# Shaping a minibinder for a bacterial phosphoglycerate mutase

A histidine that carries a phosphate group during catalysis marks the active site of 2,3-bisphosphoglycerate-dependent phosphoglycerate mutase, our target.

Target sequence: MDRVIVVRHAEAEGQHRDSPLSHRGLENTRRLVDVLNEHRCCEVIFSSPFLRAVETIKPFAEHHELPIHTDERLKERILSETPLNDWEAILEDSFEDREMKVGDGESSREAKERVSSFLDELEPYSYPLIVTHGNLLAFILEYFGKSVSFQEWKNFSYPDVFLLEKENGTWNFNRIWEN

Starting minibinder, 94 residues: HLEEERARNERLLAEMQRILAEFVAFRERVAAEGQTPQRLDPESDAEDRRLRAQIYARRRALQESPVLSAEIEAESQPILEVLNPDYAALYADD

All structures and binding effects here, however believable, are computed rather than measured.

The binder's second helix lies along the target's surface, while its tail places Asp93 against target Arg8, His9 and His133. Each variant alters the template, meaning the best design so far, and substitutions always refer to the binder.

## 1. R52A and R60W

Binder Arg52 rests on target His16, while binder Arg60 touches target Leu26, hydrogen-bonds to the Leu21 backbone and pairs with Glu55. Can alanine and tryptophan take their places?

Prediction: The variant is expected to be a weaker binder. Alanine still reaches target His16, but tryptophan moves to target His23. Losing arginine's polar links probably contributes.

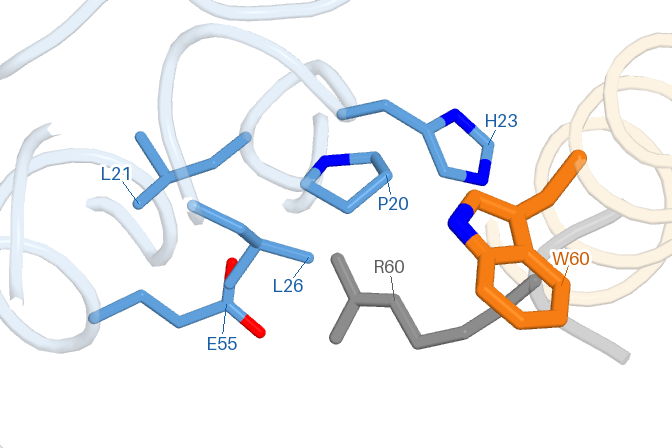
R60W near target Leu21, His23, Leu26 and Glu55, with the old side chain gray, the new one orange and target residues blue. In every panel, a dashed line is a polar contact in that particular model; the text goes by what most predictions agree on, which may be fewer bonds.

## 2. R52A and A89I

Binder Ala89 only grazes target Leu79, Ser80, Leu84 and Trp87. What if it becomes isoleucine while the arginine on target His16 becomes alanine?

Prediction: A weaker binder is expected. Isoleucine merely brushes target Glu76 and Arg77, and binder Tyr56 and Asn84 lose their hydrogen bonds to target Ser19, suggesting a less favorable seating.

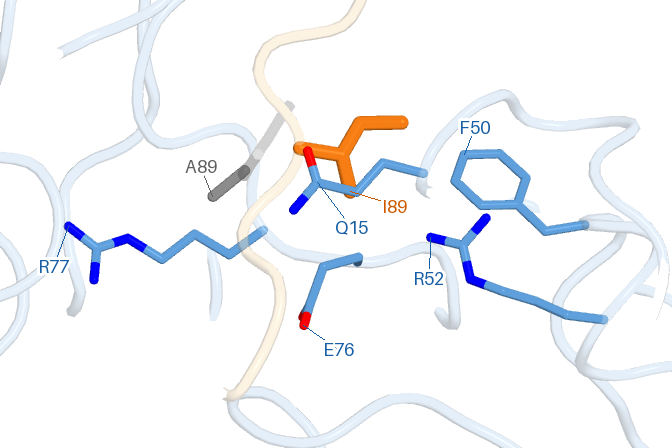
A89I near target Glu76 and Arg77, with the old binder overlaid on the new pose.

## 3. R49N and R59Q

Binder Arg49 and Arg59 form salt bridges with target Asp18 and Glu13, respectively. How do neutral amides compare?

Prediction: This should be a much weaker binder. No reliable pose emerges, so the importance of those charge pairs is only an inference.

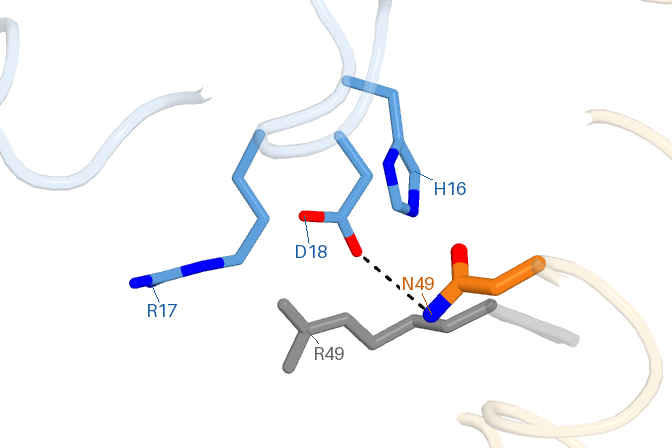
R49N beside target His16, Arg17 and Asp18.

## 4. R59Y and A92F

Binder Arg59 pairs with target Glu13. Binder Ala92 nestles among target Glu76, Leu79, Leu91 and Asn135, sharing a backbone hydrogen bond with target Arg77. What do aromatic rings do here?

Prediction: They are expected to make a weaker binder. Tyrosine hydrogen-bonds to target Glu13 without pairing charges, and phenylalanine retains only target Glu76, perhaps because it outgrows the pocket.

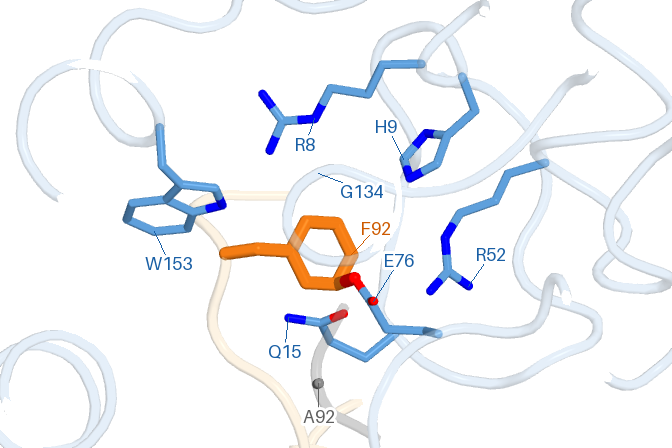
A92F near target His9, Glu76 and Trp153, with the old binder overlaid on the new pose.

## 5. R59F and N84V

Binder Asn84 touches target Gly14 and hydrogen-bonds to target Ser19 and the Glu13 backbone. What if both it and binder Arg59, the partner of that glutamate, turn hydrophobic?

Prediction: Expect a far weaker binder, with no dependable pose. Neither new side chain can hydrogen-bond, a plausible handicap against this polar loop.

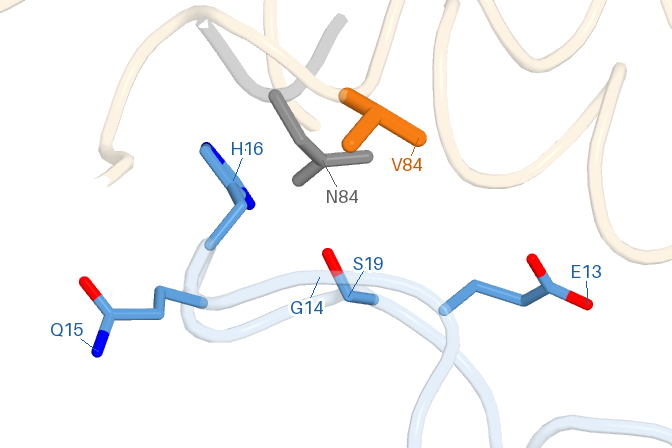
N84V beside target Glu13, Gly14 and Ser19.

## 6. R52K and A89G

Binder Arg52 leans on target His16, and binder Ala89 skims the target around Leu84. What follows from lysine and glycine?

Prediction: The result is expected to be a weaker binder. Binder Ala88 gains a backbone hydrogen bond with target Leu84, but lysine hardly reaches target His16. Arginine's flat end may suit that ring better.

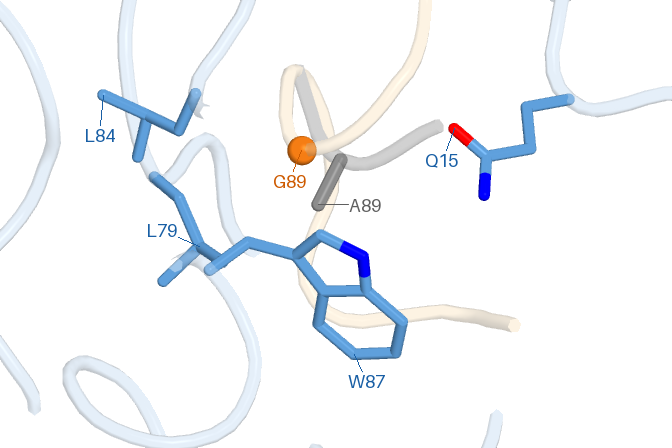
A89G among target Gln15, Leu79, Leu84 and Trp87.

## 7. R49Y and A92R

Binder Arg49 pairs with target Asp18, close to the like-charged Arg17, and binder Ala92 occupies the pocket by target Leu79. How do tyrosine and arginine fare?

Prediction: A much weaker binder is expected. Tyrosine touches target Asp18 without a salt bridge, and the new arginine lies on target Trp87. Binder Leu90 loses its backbone bond to target Leu79, so bulk probably displaces the tail.

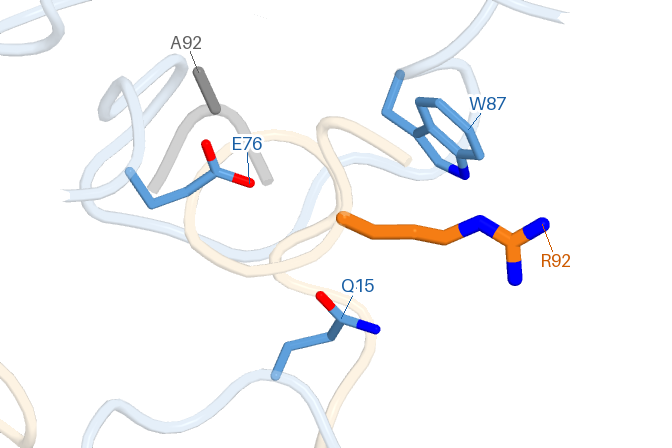
A92R near target Gln15, Glu76 and Trp87, with the old binder overlaid on the new pose.

## 8. R60Y and D94E

Binder Arg60 engages target Leu21, Leu26 and Glu55, whereas binder Asp94 just grazes target Arg8, Gln15 and Tyr158. What comes of tyrosine and a longer acid?

Prediction: This variant is expected to be a far weaker binder. Glutamate's backbone bonds to target Tyr158, but tyrosine keeps only target Leu26. The salt bridges to target Glu55 and Asp18 both disappear, a likely cost.

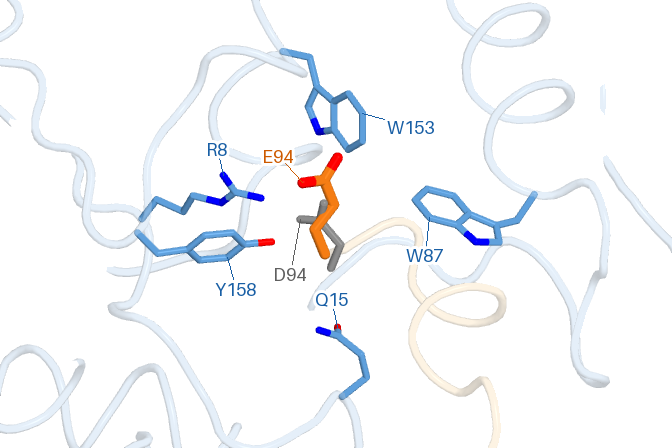
D94E near target Arg8, Gln15 and Tyr158.

## 9. Q38L and A89G

Binder Gln38 lies against target Glu81, and binder Ala89 lightly touches the target around Leu84. What do leucine and glycine bring?

Prediction: The variant is expected to be a stronger binder and becomes the template. Leucine adds a hydrophobic contact with target Ile78. As in variant 6, binder Ala88 bonds to the backbone of target Leu84, perhaps helped by glycine's flexibility. Neither substitution can claim sole credit.

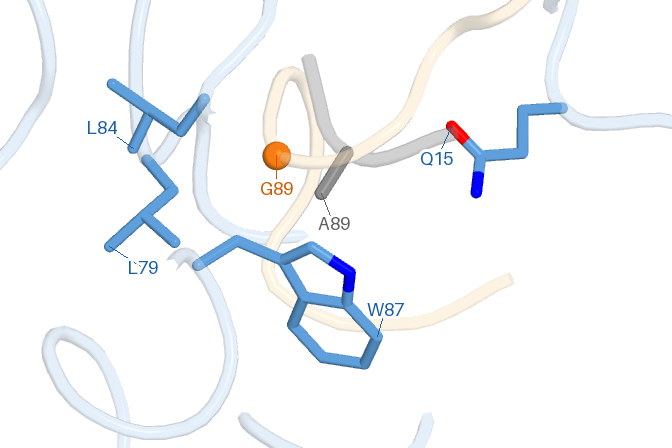
A89G beside target Gln15, Leu79, Leu84 and Trp87.

## 10. R52D and L80Y

Binder Arg52 contacts target His16, while binder Leu80 scarcely meets target Glu13. What happens with aspartate and tyrosine?

Prediction: Expect a much weaker binder. Tyrosine reaches target Glu13 and Pro20, and aspartate hydrogen-bonds to target His16. However, the new acid sits near target Asp18, and repulsion may outweigh those gains.

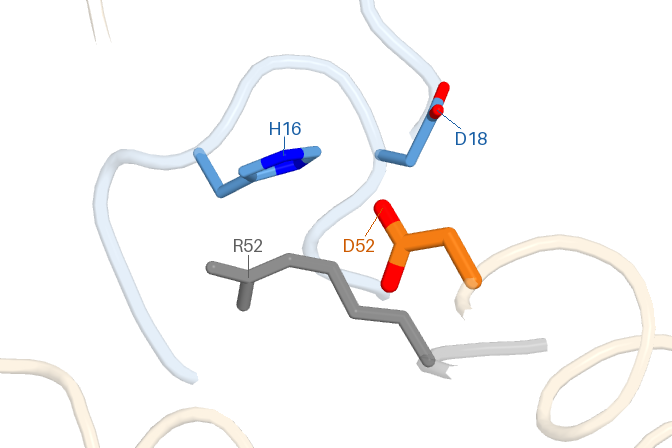
R52D beside target His16 and Asp18.

## 11. R52S and Y91W

Binder Tyr91 sits against target Gln15, Phe50, Glu76 and Ile78. What if it grows to tryptophan while the arginine on target His16 shrinks to serine?

Prediction: The pair should give a far weaker binder. Tryptophan keeps those neighbors and bonds to the backbone of target Gln15. Serine loses steady contact, making it the likelier, though unproven, cause.

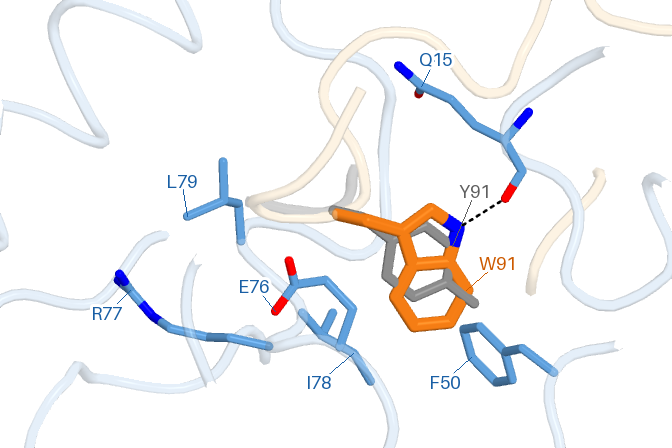
Y91W among target Gln15, Phe50, Glu76 and Ile78.

## 12. R39K and R60W

In this template, binder Arg39 pairs with target Glu81 and Asp104, and binder Arg60 with target Glu55. Can lysine and tryptophan serve?

Prediction: A weaker binder is the expectation. Lysine preserves its salt bridges, while tryptophan only touches target Leu26, which points toward the lost pairing with target Glu55.

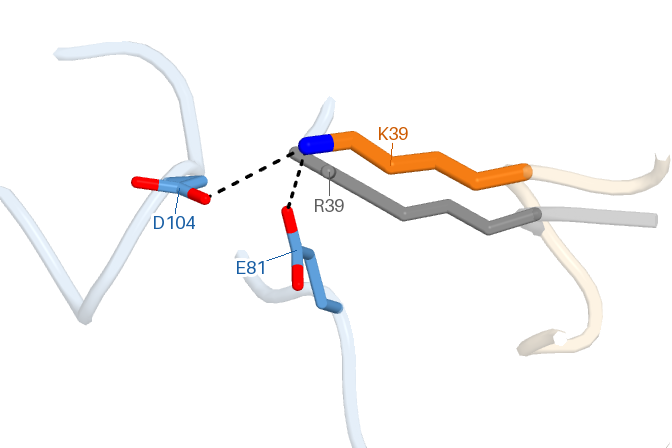
R39K beside target Glu81 and Asp104.

## 13. D48N and R60L

Binder Asp48 hydrogen-bonds to target His16, and binder Arg60 spans target Leu26 and Glu55. How do asparagine and leucine compare?

Prediction: This is expected to be a weaker binder. Asparagine keeps the hydrogen bond and leucine meets target Leu26, but hydrophobic contact again seems a poor trade for the salt bridge.

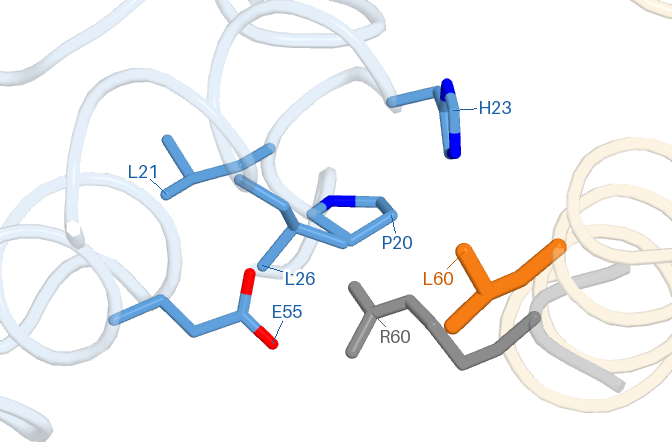
R60L near target His23, Leu26 and Glu55.

## 14. V82E and A92P

Binder Val82 has no lasting target contact. Binder Ala92 now touches target Arg77 and Asn135, bonding to the former's backbone. What do glutamate and proline change?

Prediction: A stronger binder is expected, and both substitutions join the template. Proline gives up the backbone bond but fits against target Glu76, Leu79, Trp87, Leu91 and Asn135. Its compact ring may fill the pocket and stiffen the tail. Glutamate finds no steady partner, though it could contribute indirectly.

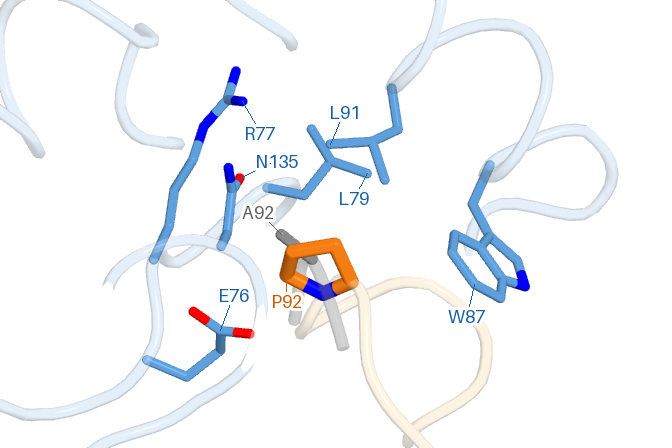
A92P among target Glu76, Leu79, Trp87, Leu91 and Asn135.

## 15. D48S and R52M

Binder Asp48 and Arg52 both engage target His16. What if they become serine and methionine?

Prediction: The variant should be a weaker binder. Methionine still lies against the histidine, but serine hardly reaches it, so the missing hydrogen bond may matter.

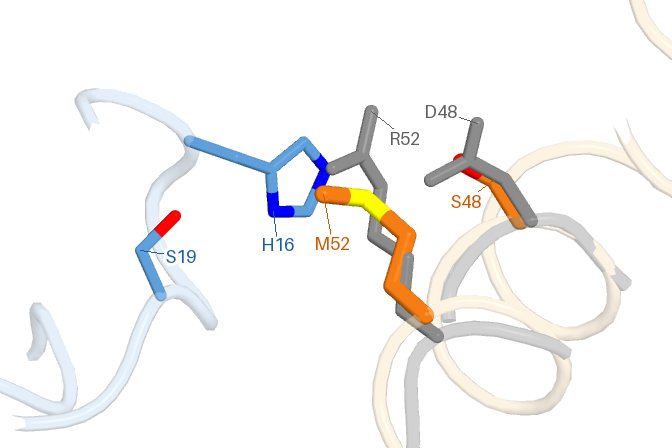
R52M and D48S near target His16 and Ser19.

## 16. R52Q and Y87S

Binder Tyr87 covers target Gln15 and His16, sharing the latter with binder Arg52. How do smaller polar residues fare?

Prediction: They are expected to yield a much weaker binder. Glutamine stays on target His16, while serine meets target Pro83 instead. The binder loop may rearrange, but the two effects cannot be separated.

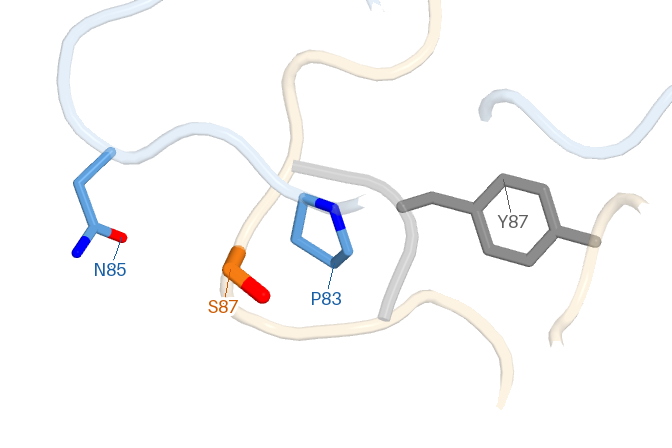
Y87S near target Pro83 and Asn85, with the old binder overlaid on the new pose.

## 17. R39F and R52S

Binder Arg39 pairs with target Glu81, and binder Arg52 rests on target His16. What about phenylalanine and serine?

Prediction: A far weaker binder is expected. Both neighbors remain in contact, but the salt bridge vanishes and binder Pro92 leaves target Trp87. The acidic patch probably prefers a positive partner.

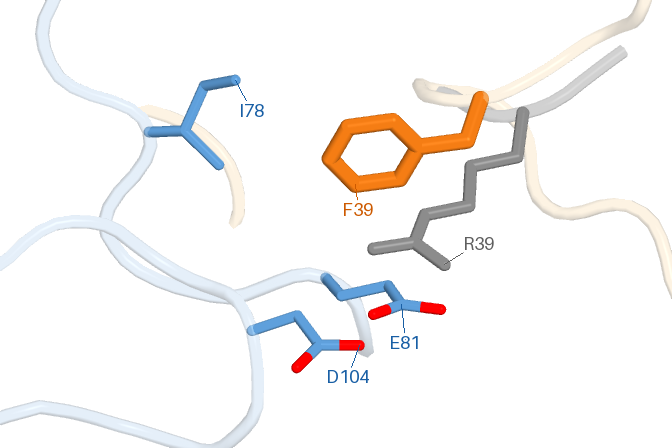
R39F near target Ile78, Glu81 and Asp104.

## 18. P85R and Y87D

Binder Pro85 makes no consistent target contact, while binder Tyr87 lies on target Gln15 and His16. What happens when both become charged?

Prediction: The variant is expected to be a stronger binder and becomes the template. Arginine has no steady partner, and aspartate only brushes tyrosine's former neighbors. Binder Gln63 gains contact with target His23, and binder Asn84 bonds to the backbone of target Glu13. The new side chains' own contacts do not explain the gain.

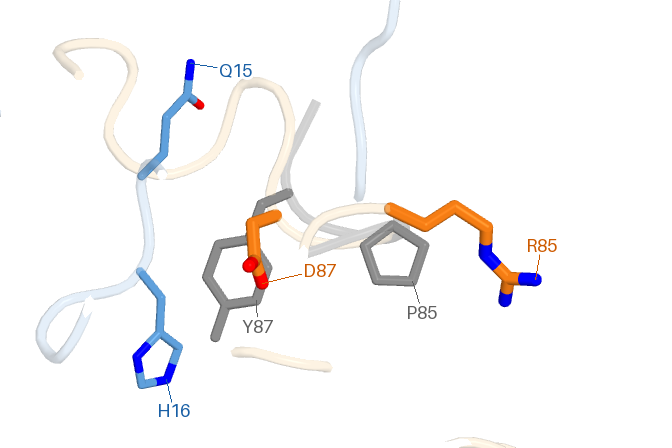
Y87D and P85R with target Gln15 and His16.

## What the target wants

The best design carries Q38L, V82E, P85R, Y87D, A89G and A92P. Its modelled interface is confident, and it is expected to be a much stronger binder than the start.

Final sequence: HLEEERARNERLLAEMQRILAEFVAFRERVAAEGQTPLRLDPESDAEDRRLRAQIYARRRALQESPVLSAEIEAESQPILEELNRDDAGLYPDD

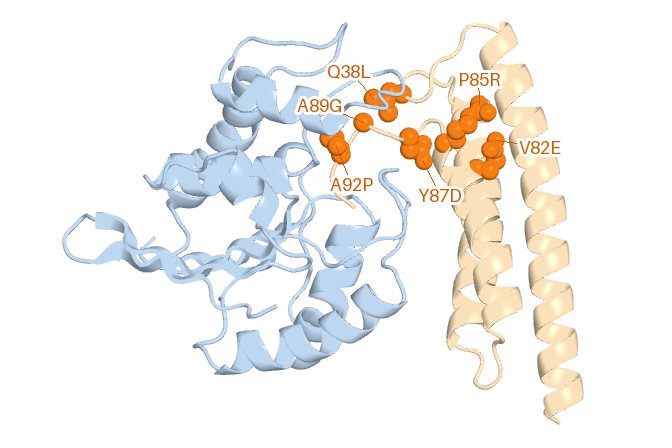
The final complex, with the target pale blue, the binder pale orange and side chains that differ from the start as orange spheres.

The predictions favor positive side chains facing the target's acids: binder Arg39 at target Glu81 and Asp104, and binder Arg49, Arg59 and Arg60 at target Asp18, Glu13 and Glu55, respectively. Along the target's polar loop, they favor keeping binder Arg52 and the hydrogen-bonding Asp48, Tyr56 and Asn84.

They also favor hydrophobic binder Leu38 against target Ile78, and a tail with flexible Gly89 and compact Pro92. There, binder Ala88 and Leu90 supply backbone bonds, Tyr91 an aromatic surface, and Asp93, never varied, a salt bridge to target Arg8.

Because substitutions come in pairs, individual preferences remain inferences. Still, the predictions argue against removing the binder's salt bridges, placing an acid at its position 52, or crowding its position 92 with a bulky side chain.